Client: The most distinctive residue of this site on SufE, a bacterial protein of iron-sulfur metabolism, is an arginine: a positive charge beside a run of leucines on a mostly helical surface. How does the starting nanobody meet it? Here are the sequences, each numbered straight along its chain.
Target, SufE: METVNERIDQIVEEFVDLDGREKLELLLDFANRLPPLSADYLAKKENEDRRVHECQTSVFLWPEITDGSMQLVAEVAEEAPTVKGFVAILSEAVASRPQTEAQELPDDLLEKMGLADVLGMLRSRGLRAIVSRVRRELIDAE
Starting nanobody: QVQLVESGGGLVQAGGSLRLSCAASGSTSGILRMGWYRQAPGKQRELVAAILLGIEKNYADSVKGRFTLSRDNAKNTVYLQMNSLKPEDTAVYYCNVFMTRDYWGQGTQVTVSS

Folding the sequences together gives this model.
Amino acid sequence: METVNERIDQIVEEFVDLDGREKLELLLDFANRLPPLSADYLAKKENEDRRVHECQTSVFLWPEITDGSMQLVAEVAEEAPTVKGFVAILSEAVASRPQTEAQELPDDLLEKMGLADVLGMLRSRGLRAIVSRVRRELIDAE
Amino acid sequence: QVQLVESGGGLVQAGGSLRLSCAASGSTSGILRMGWYRQAPGKQRELVAAILLGIEKNYADSVKGRFTLSRDNAKNTVYLQMNSLKPEDTAVYYCNVFMTRDYWGQGTQVTVSS
């Protein structure tokens, strides 16, 4: 089973040599892989403050640990497919991995993928906040 | 090499509307992001609105709901419809495009009187 580090390295390799347009198109492809919320999470959305307030885009995150294994459930507004794609990448990177691997999520993932300049400053700040929050909550979860 | 031509600025009373346009010409096939920044006297230049790949828009919180960004892909022209203008919207508005680097227009003055 690939570790979080190994999955991140593979994703970075997919992006690093692409030009800006190709990077954005690949990100949109990842957006299609983020599943819609189940009924249980729709109910949680109404009752819990899971919105990432640092983002202009509506983003809701549930970084969770079940039997020591990580999962990231999320909802991202359809008008922001680049954010949705990035969140899908995070979800796949941590899926079913031990909680101890949460520390393997790099703070500078966006930069490693070469996305910061392409997305622009405001979008990049939002995505960095998402990485930091997912990482922190997975590390701290019980 | 990209040239940017801005138009549509001017003086308007509070509550009024203006429409800015920016046409990009030259080597435009690689444009990934187009938009508008503004700079008021004594302040830093700030993002107003941008459109990525011609489809994904974002707006500064201060203009959300009042300003609408749109793009004519065939003409490589971006428009900023500015409604319900306030004196705090007074600034020089700069067109911006990103390809492998940022390119900037000359700026157009928008002045909103109370």

Consultant: That arginine is the target's R123, and the binder's E56, in CDR2, forms a salt bridge with it. E56 also reaches the target's A80, P81 and T82. Beside it, L52 and L53 of CDR2 lie against the target's L24. From CDR1, L32 covers G20 and R21, while the side chain of R33 hydrogen-bonds to the backbone of D117 and V118, where F98 of CDR3 also rests. The structures and binding effects discussed here are all computed; none has been measured in a laboratory. The reference is the best design so far, at first the starting nanobody.

Client: Take N to E at position 58, in CDR2. N58 lies against the target's R123. What does the change do?

Consultant: This design is superior by the score, so E58 enters the reference. E58 still touches R123, and now adds a salt bridge to it and a hydrogen bond to its backbone. The likely reason is charge: an acid suits a basic arginine better than a neutral side chain does.

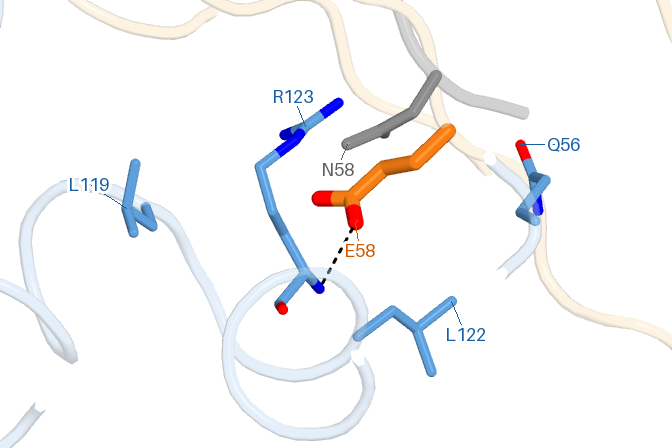
N to E at position 58, near the target's Q56, L119, L122 and R123, with the old side chain in gray, the new one in orange and the target's residues in blue. Dashes in these pictures mark polar contacts in a single prediction; only those that persist from model to model count as bonds in the text.

Client: The next design carries two changes in CDR2, L to D at position 53 and E to L at position 56. L53 sits on the target's L24. E56 holds R123 by a salt bridge, hydrogen-bonds to T82 and touches A80 and P81. How does the pair fare?

Consultant: Together the changes are predicted to be severely damaging, and the reference stands. The model settles on no trustworthy arrangement, so the new contacts can't be read. One plausible reading is that the pair swaps the chemistry the wrong way round, with a charge facing a leucine and a greasy side chain facing an arginine. Which change does more harm is unresolved.

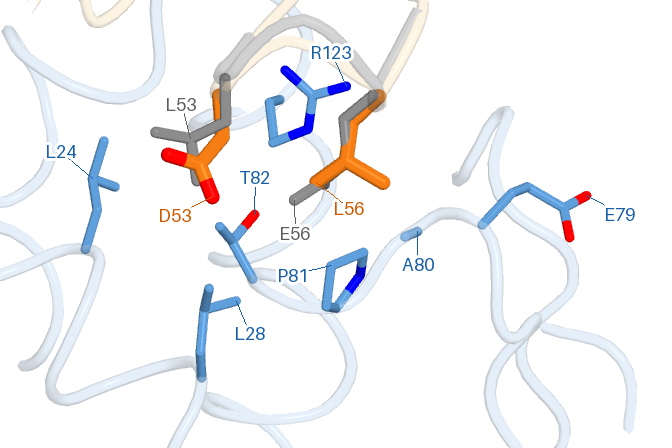
L to D at position 53 and E to L at position 56, laid onto the earlier design's pose, near the target's L24, L28, E79, A80, P81, T82 and R123.

Client: What about L to A at position 32, in CDR1? In the reference, L32 covers the target's G20 and R21 and reaches L24.

Consultant: Predicted binding is stronger, and A32 is carried forward. The smaller side chain keeps G20 and R21 but gives up L24. Meanwhile the neighboring L53 spreads over R21, E25 and L28, and L52 loses its contact with T82. Perhaps trimming position 32 relieves crowding and lets L53 settle more fully on the helix.

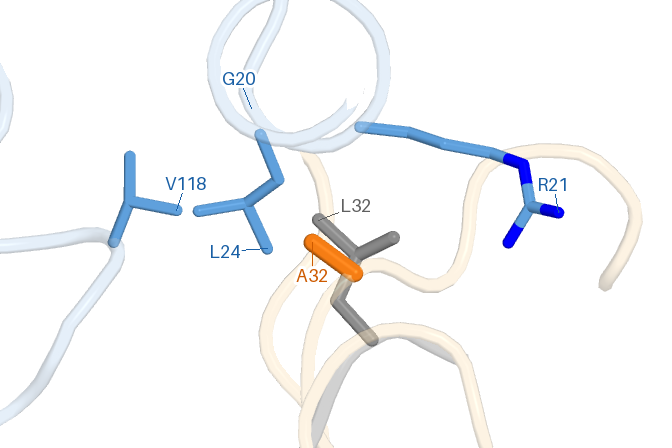
L to A at position 32, near the target's G20, R21, L24 and V118.

Client: L53 now lies across the target's R21, L24, E25 and L28. What if it goes from L to Y at position 53?

Consultant: That change is predicted to diminish binding, so L53 stays. Yet Y53 touches the same target residues and even gains a hydrogen bond to E25. Elsewhere, L52 picks up L119, and the backbone of K57 loses a hydrogen bond to R123. The contacts don't clearly explain the result; the larger ring may simply fit less well than leucine.

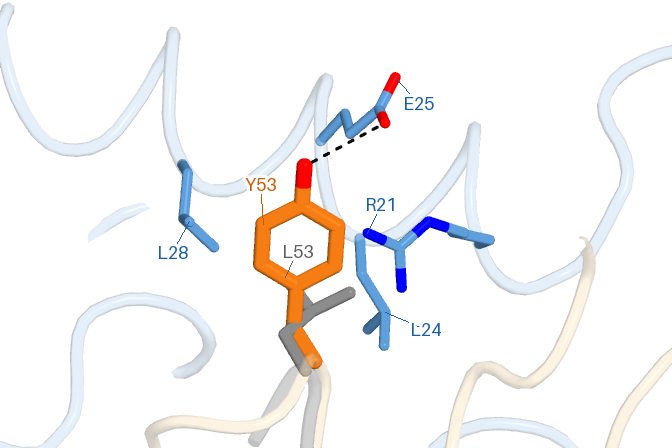
L to Y at position 53, near the target's R21, L24, E25 and L28.

Client: Further out in CDR1, consider S to D at position 29. S29 only grazes the target's R21.

Consultant: It is predicted to be tolerated, with no real difference from the reference, which is kept. D29 only grazes R21 as well. Opposite charges could attract in principle, but this position is probably too far out for that to count.

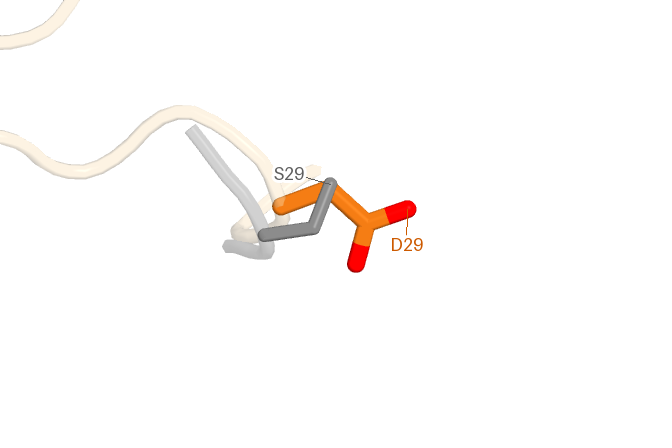
S to D at position 29, with no target residue close enough to be drawn.

Client: Back in CDR2, the next design changes L to V at position 52. L52 rests on the target's L24.

Consultant: By the score this one is inferior, and L52 remains. V52 still meets L24, so the list of contacts shows no loss. Valine is smaller, though, and probably fills the greasy surface less completely.

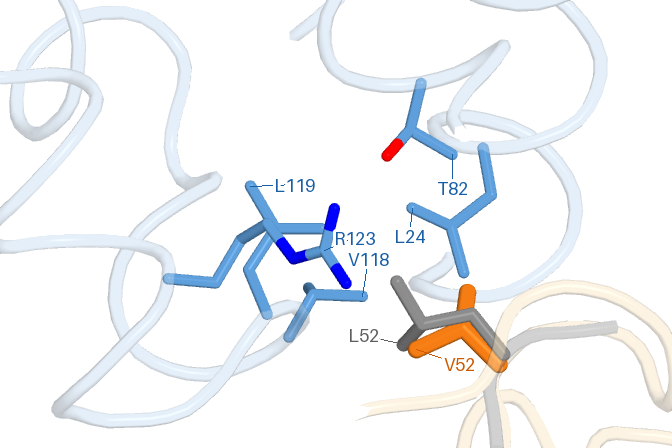
L to V at position 52, near the target's L24, T82, V118, L119 and R123.

Client: And L to N at the same position, 52, where the side chain sits on L24?

Consultant: Here the change is predicted to destabilize the complex strongly, so the reference is unchanged. N52 still touches L24, but the hydrogen bond from K57's backbone to R123 is gone. The likely problem is polarity: asparagine gives a leucine surface little in return for being buried against it.

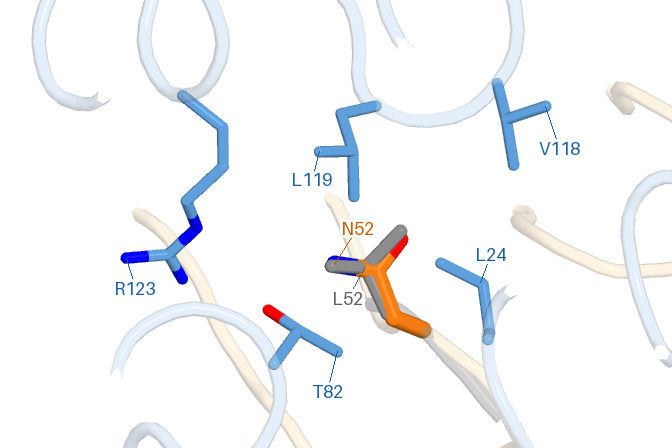
L to N at position 52, near the target's L24, T82, V118, L119 and R123.

Client: Now two changes at once: A to Y at position 32 and E to M at position 58. A32 lies on G20 and R21. E58 has its salt bridge and backbone hydrogen bond to R123, and also touches L122.

Consultant: Predicted binding is weaker for the pair, and neither change is kept. Y32 reaches further, to L24 and V118, while M58 keeps only loose contact with R123. L52 comes away from L24, L53 from E25, and K57's backbone from R123. Losing the charge opposite R123 may contribute, as may the bulk at position 32, but this design can't separate them.

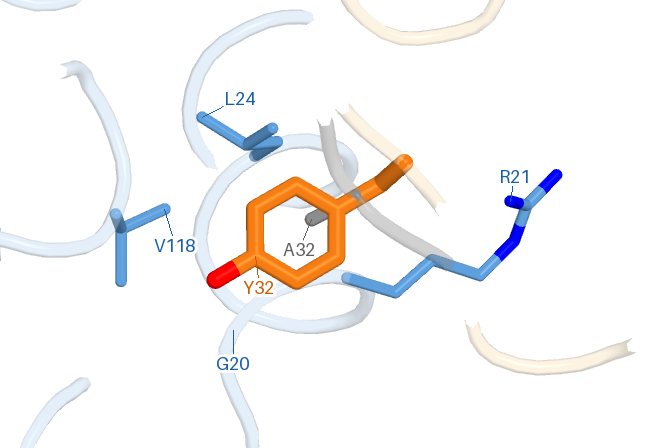
A to Y at position 32, from the design that also changes E to M at position 58, near the target's G20, R21, L24 and V118.

Client: What does an aromatic ring do at position 52, with L to Y? The reference has L52 on L24.

Consultant: It makes no appreciable difference by the score, so L52 is retained. Y52 holds L24, extends to L119 and R123, and hydrogen-bonds to the backbone of L119, while K57's backbone bond to R123 disappears. The gains and losses may roughly cancel.

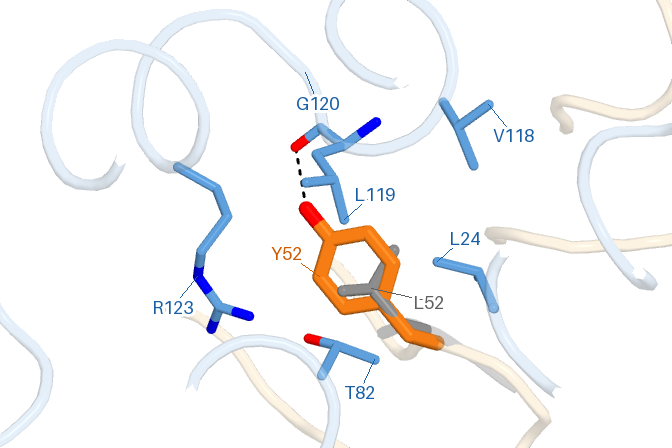
L to Y at position 52, near the target's L24, T82, V118, L119, G120 and R123.

Client: At the end of CDR2, one design has Y to F at position 59. Y59 hydrogen-bonds to the target's Q56 through its backbone.

Consultant: The change is predicted to be neutral, and Y59 stays. F59 keeps the same bond, as expected when the backbone makes it. Only the hydroxyl is removed, and it seems to do little here.

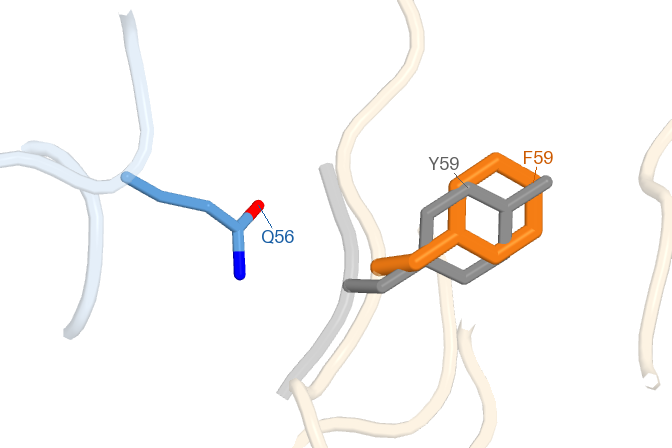
Y to F at position 59, near the target's Q56.

Client: Position 29 comes up again, this time S to H. S29 barely reaches R21.

Consultant: Again the prediction hardly moves, and the reference holds. H29 also stays at the fringe of R21. Two quite different side chains have now left the result level, which suggests that this position lies outside the working interface.

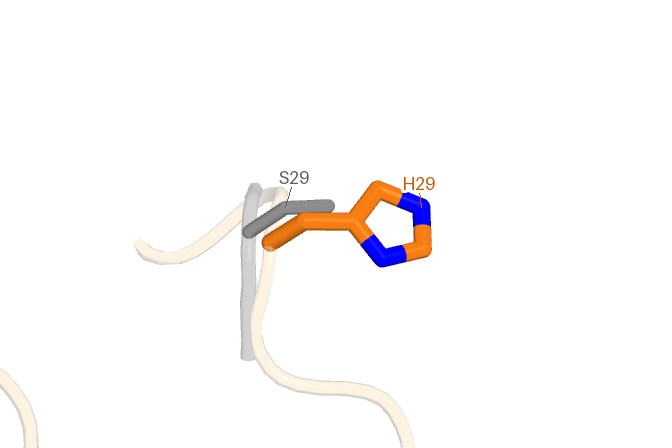
S to H at position 29, with no target residue close enough to be drawn.

Client: How about E to D at position 58? E58 pairs with R123, bonds to its backbone and touches L122.

Consultant: The shorter acid is predicted to be tolerated, about level with the reference, which keeps E58. D58 retains the salt bridge but loses the backbone hydrogen bond and the touch on L122. The negative charge, which both side chains carry, is probably what matters most.

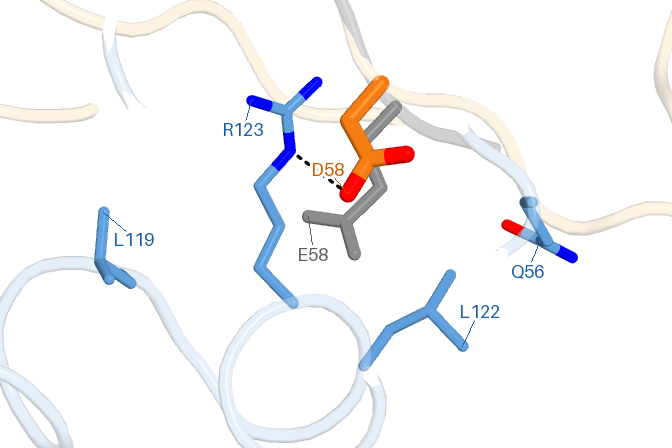
E to D at position 58, near the target's Q56, L119, L122 and R123.

Client: The following design pairs G to E at position 30, in CDR1, with F to W at position 98, in CDR3. G30 barely meets R21, and F98 rests on D117 and V118.

Consultant: Taken together, they leave predicted binding about where it was, and neither is adopted. W98 keeps D117 and V118 and adds G20. E30 comes close to the target's D19, another acid, so repulsion there may offset whatever the larger ring offers. Neither effect is isolated.

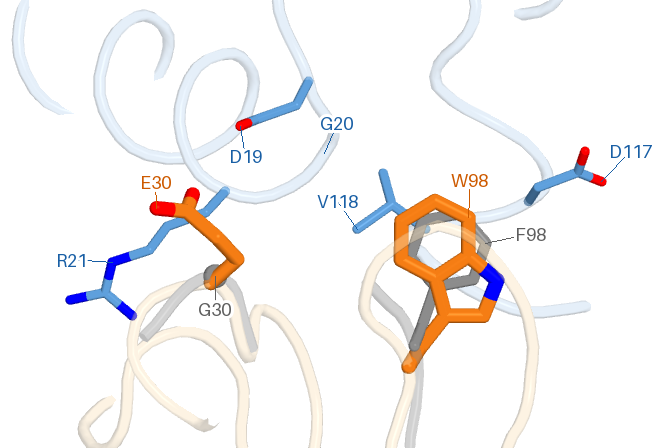
G to E at position 30 and F to W at position 98, near the target's D19, G20, R21, D117 and V118.

Client: And I to G at position 31, in CDR1? I31 makes a hydrogen bond to R21 through its backbone.

Consultant: It is predicted to be damaging, so I31 stays. G31 loses that bond and only skims R21. Glycine is the most flexible residue, so the loop may no longer hold its backbone in place.

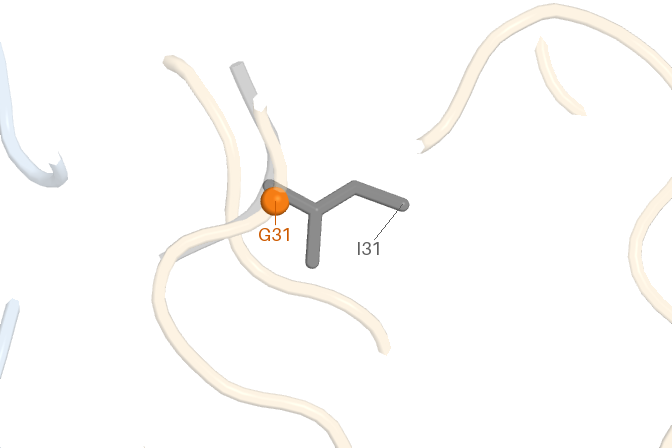
I to G at position 31, with no target residue close enough to be drawn.

Client: Another pair: L to F at position 52 and F to Y at position 98. L52 sits on L24, and F98 on D117 and V118.

Consultant: The pair is predicted to boost binding, and both changes join the reference. F52 holds L24 and adds L119, while Y98 keeps the contacts of F98. A broad, greasy ring plausibly suits these leucines, though the credit can't be divided between the two changes. K57's backbone bond to R123 is lost here too, so that loss alone doesn't doom a design.

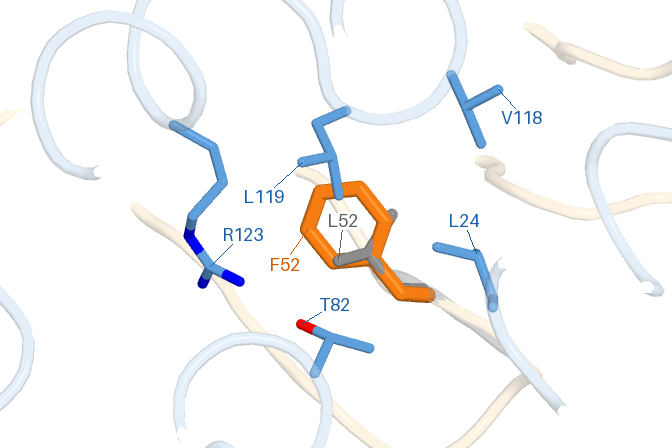
L to F at position 52, from the design that also changes F to Y at position 98, near the target's L24, T82, V118, L119 and R123.

Client: With F52 and Y98 in place, what does A to L at position 32 do? A32 lies on G20 and R21.

Consultant: Predicted binding becomes much weaker, and A32 is kept. L32 touches the same two residues, but F52 loses L24 and L53 loses E25. The extra bulk probably pushes its neighbors off the helix.

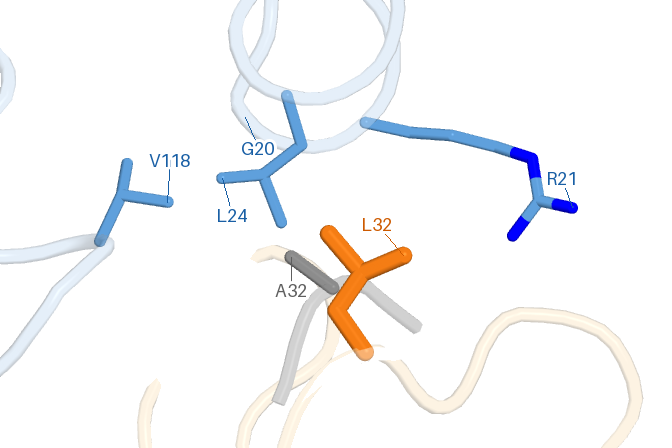
A to L at position 32, near the target's G20, R21, L24 and V118.

Client: So which design comes out on top?

Consultant: The reference as it now stands, with L32A, L52F, N58E and F98Y in the starting nanobody. It is predicted to bind far better than the start.
Final nanobody: QVQLVESGGGLVQAGGSLRLSCAASGSTSGIARMGWYRQAPGKQRELVAAIFLGIEKEYADSVKGRFTLSRDNAKNTVYLQMNSLKPEDTAVYYCNVYMTRDYWGQGTQVTVSS

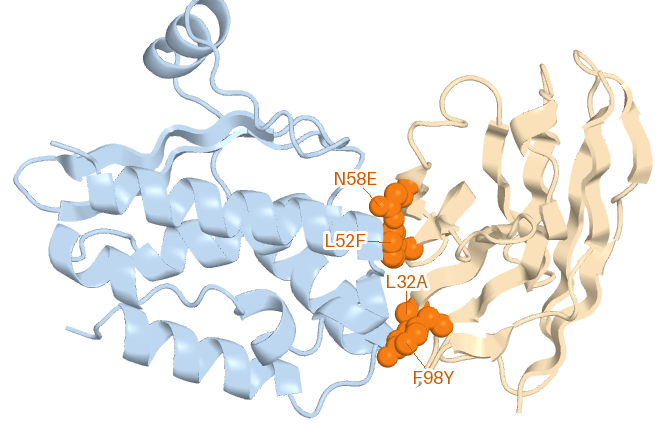
The whole final complex, with the target in pale blue, the binder in pale orange and the side chains that differ from the start as orange spheres.

Client: What, then, does this target want from a binder?

Consultant: The predictions favor an acid at position 58 to face R123; glutamate and aspartate score alike. E56 makes a salt bridge to the same arginine and is best left alone, though its only replacement came together with L53D. Against the leucines, position 52 favors a large, greasy side chain: valine is worse, asparagine much worse, tyrosine level, and phenylalanine better in company with Y98. Leucine remains the best choice tried at 53.

Position 32 wants to be small, since alanine beats leucine in two settings and tyrosine did poorly alongside E58M. I31 is worth keeping for its backbone bond to R21. An aromatic residue at 98 suits D117 and V118, but which one is best stays open. R33 also bonds to that stretch and was never varied. Positions 29 and 59 leave room for other needs. What to avoid is bulk at 32, polar or undersized side chains at 52, and the loss of negative charge opposite R123.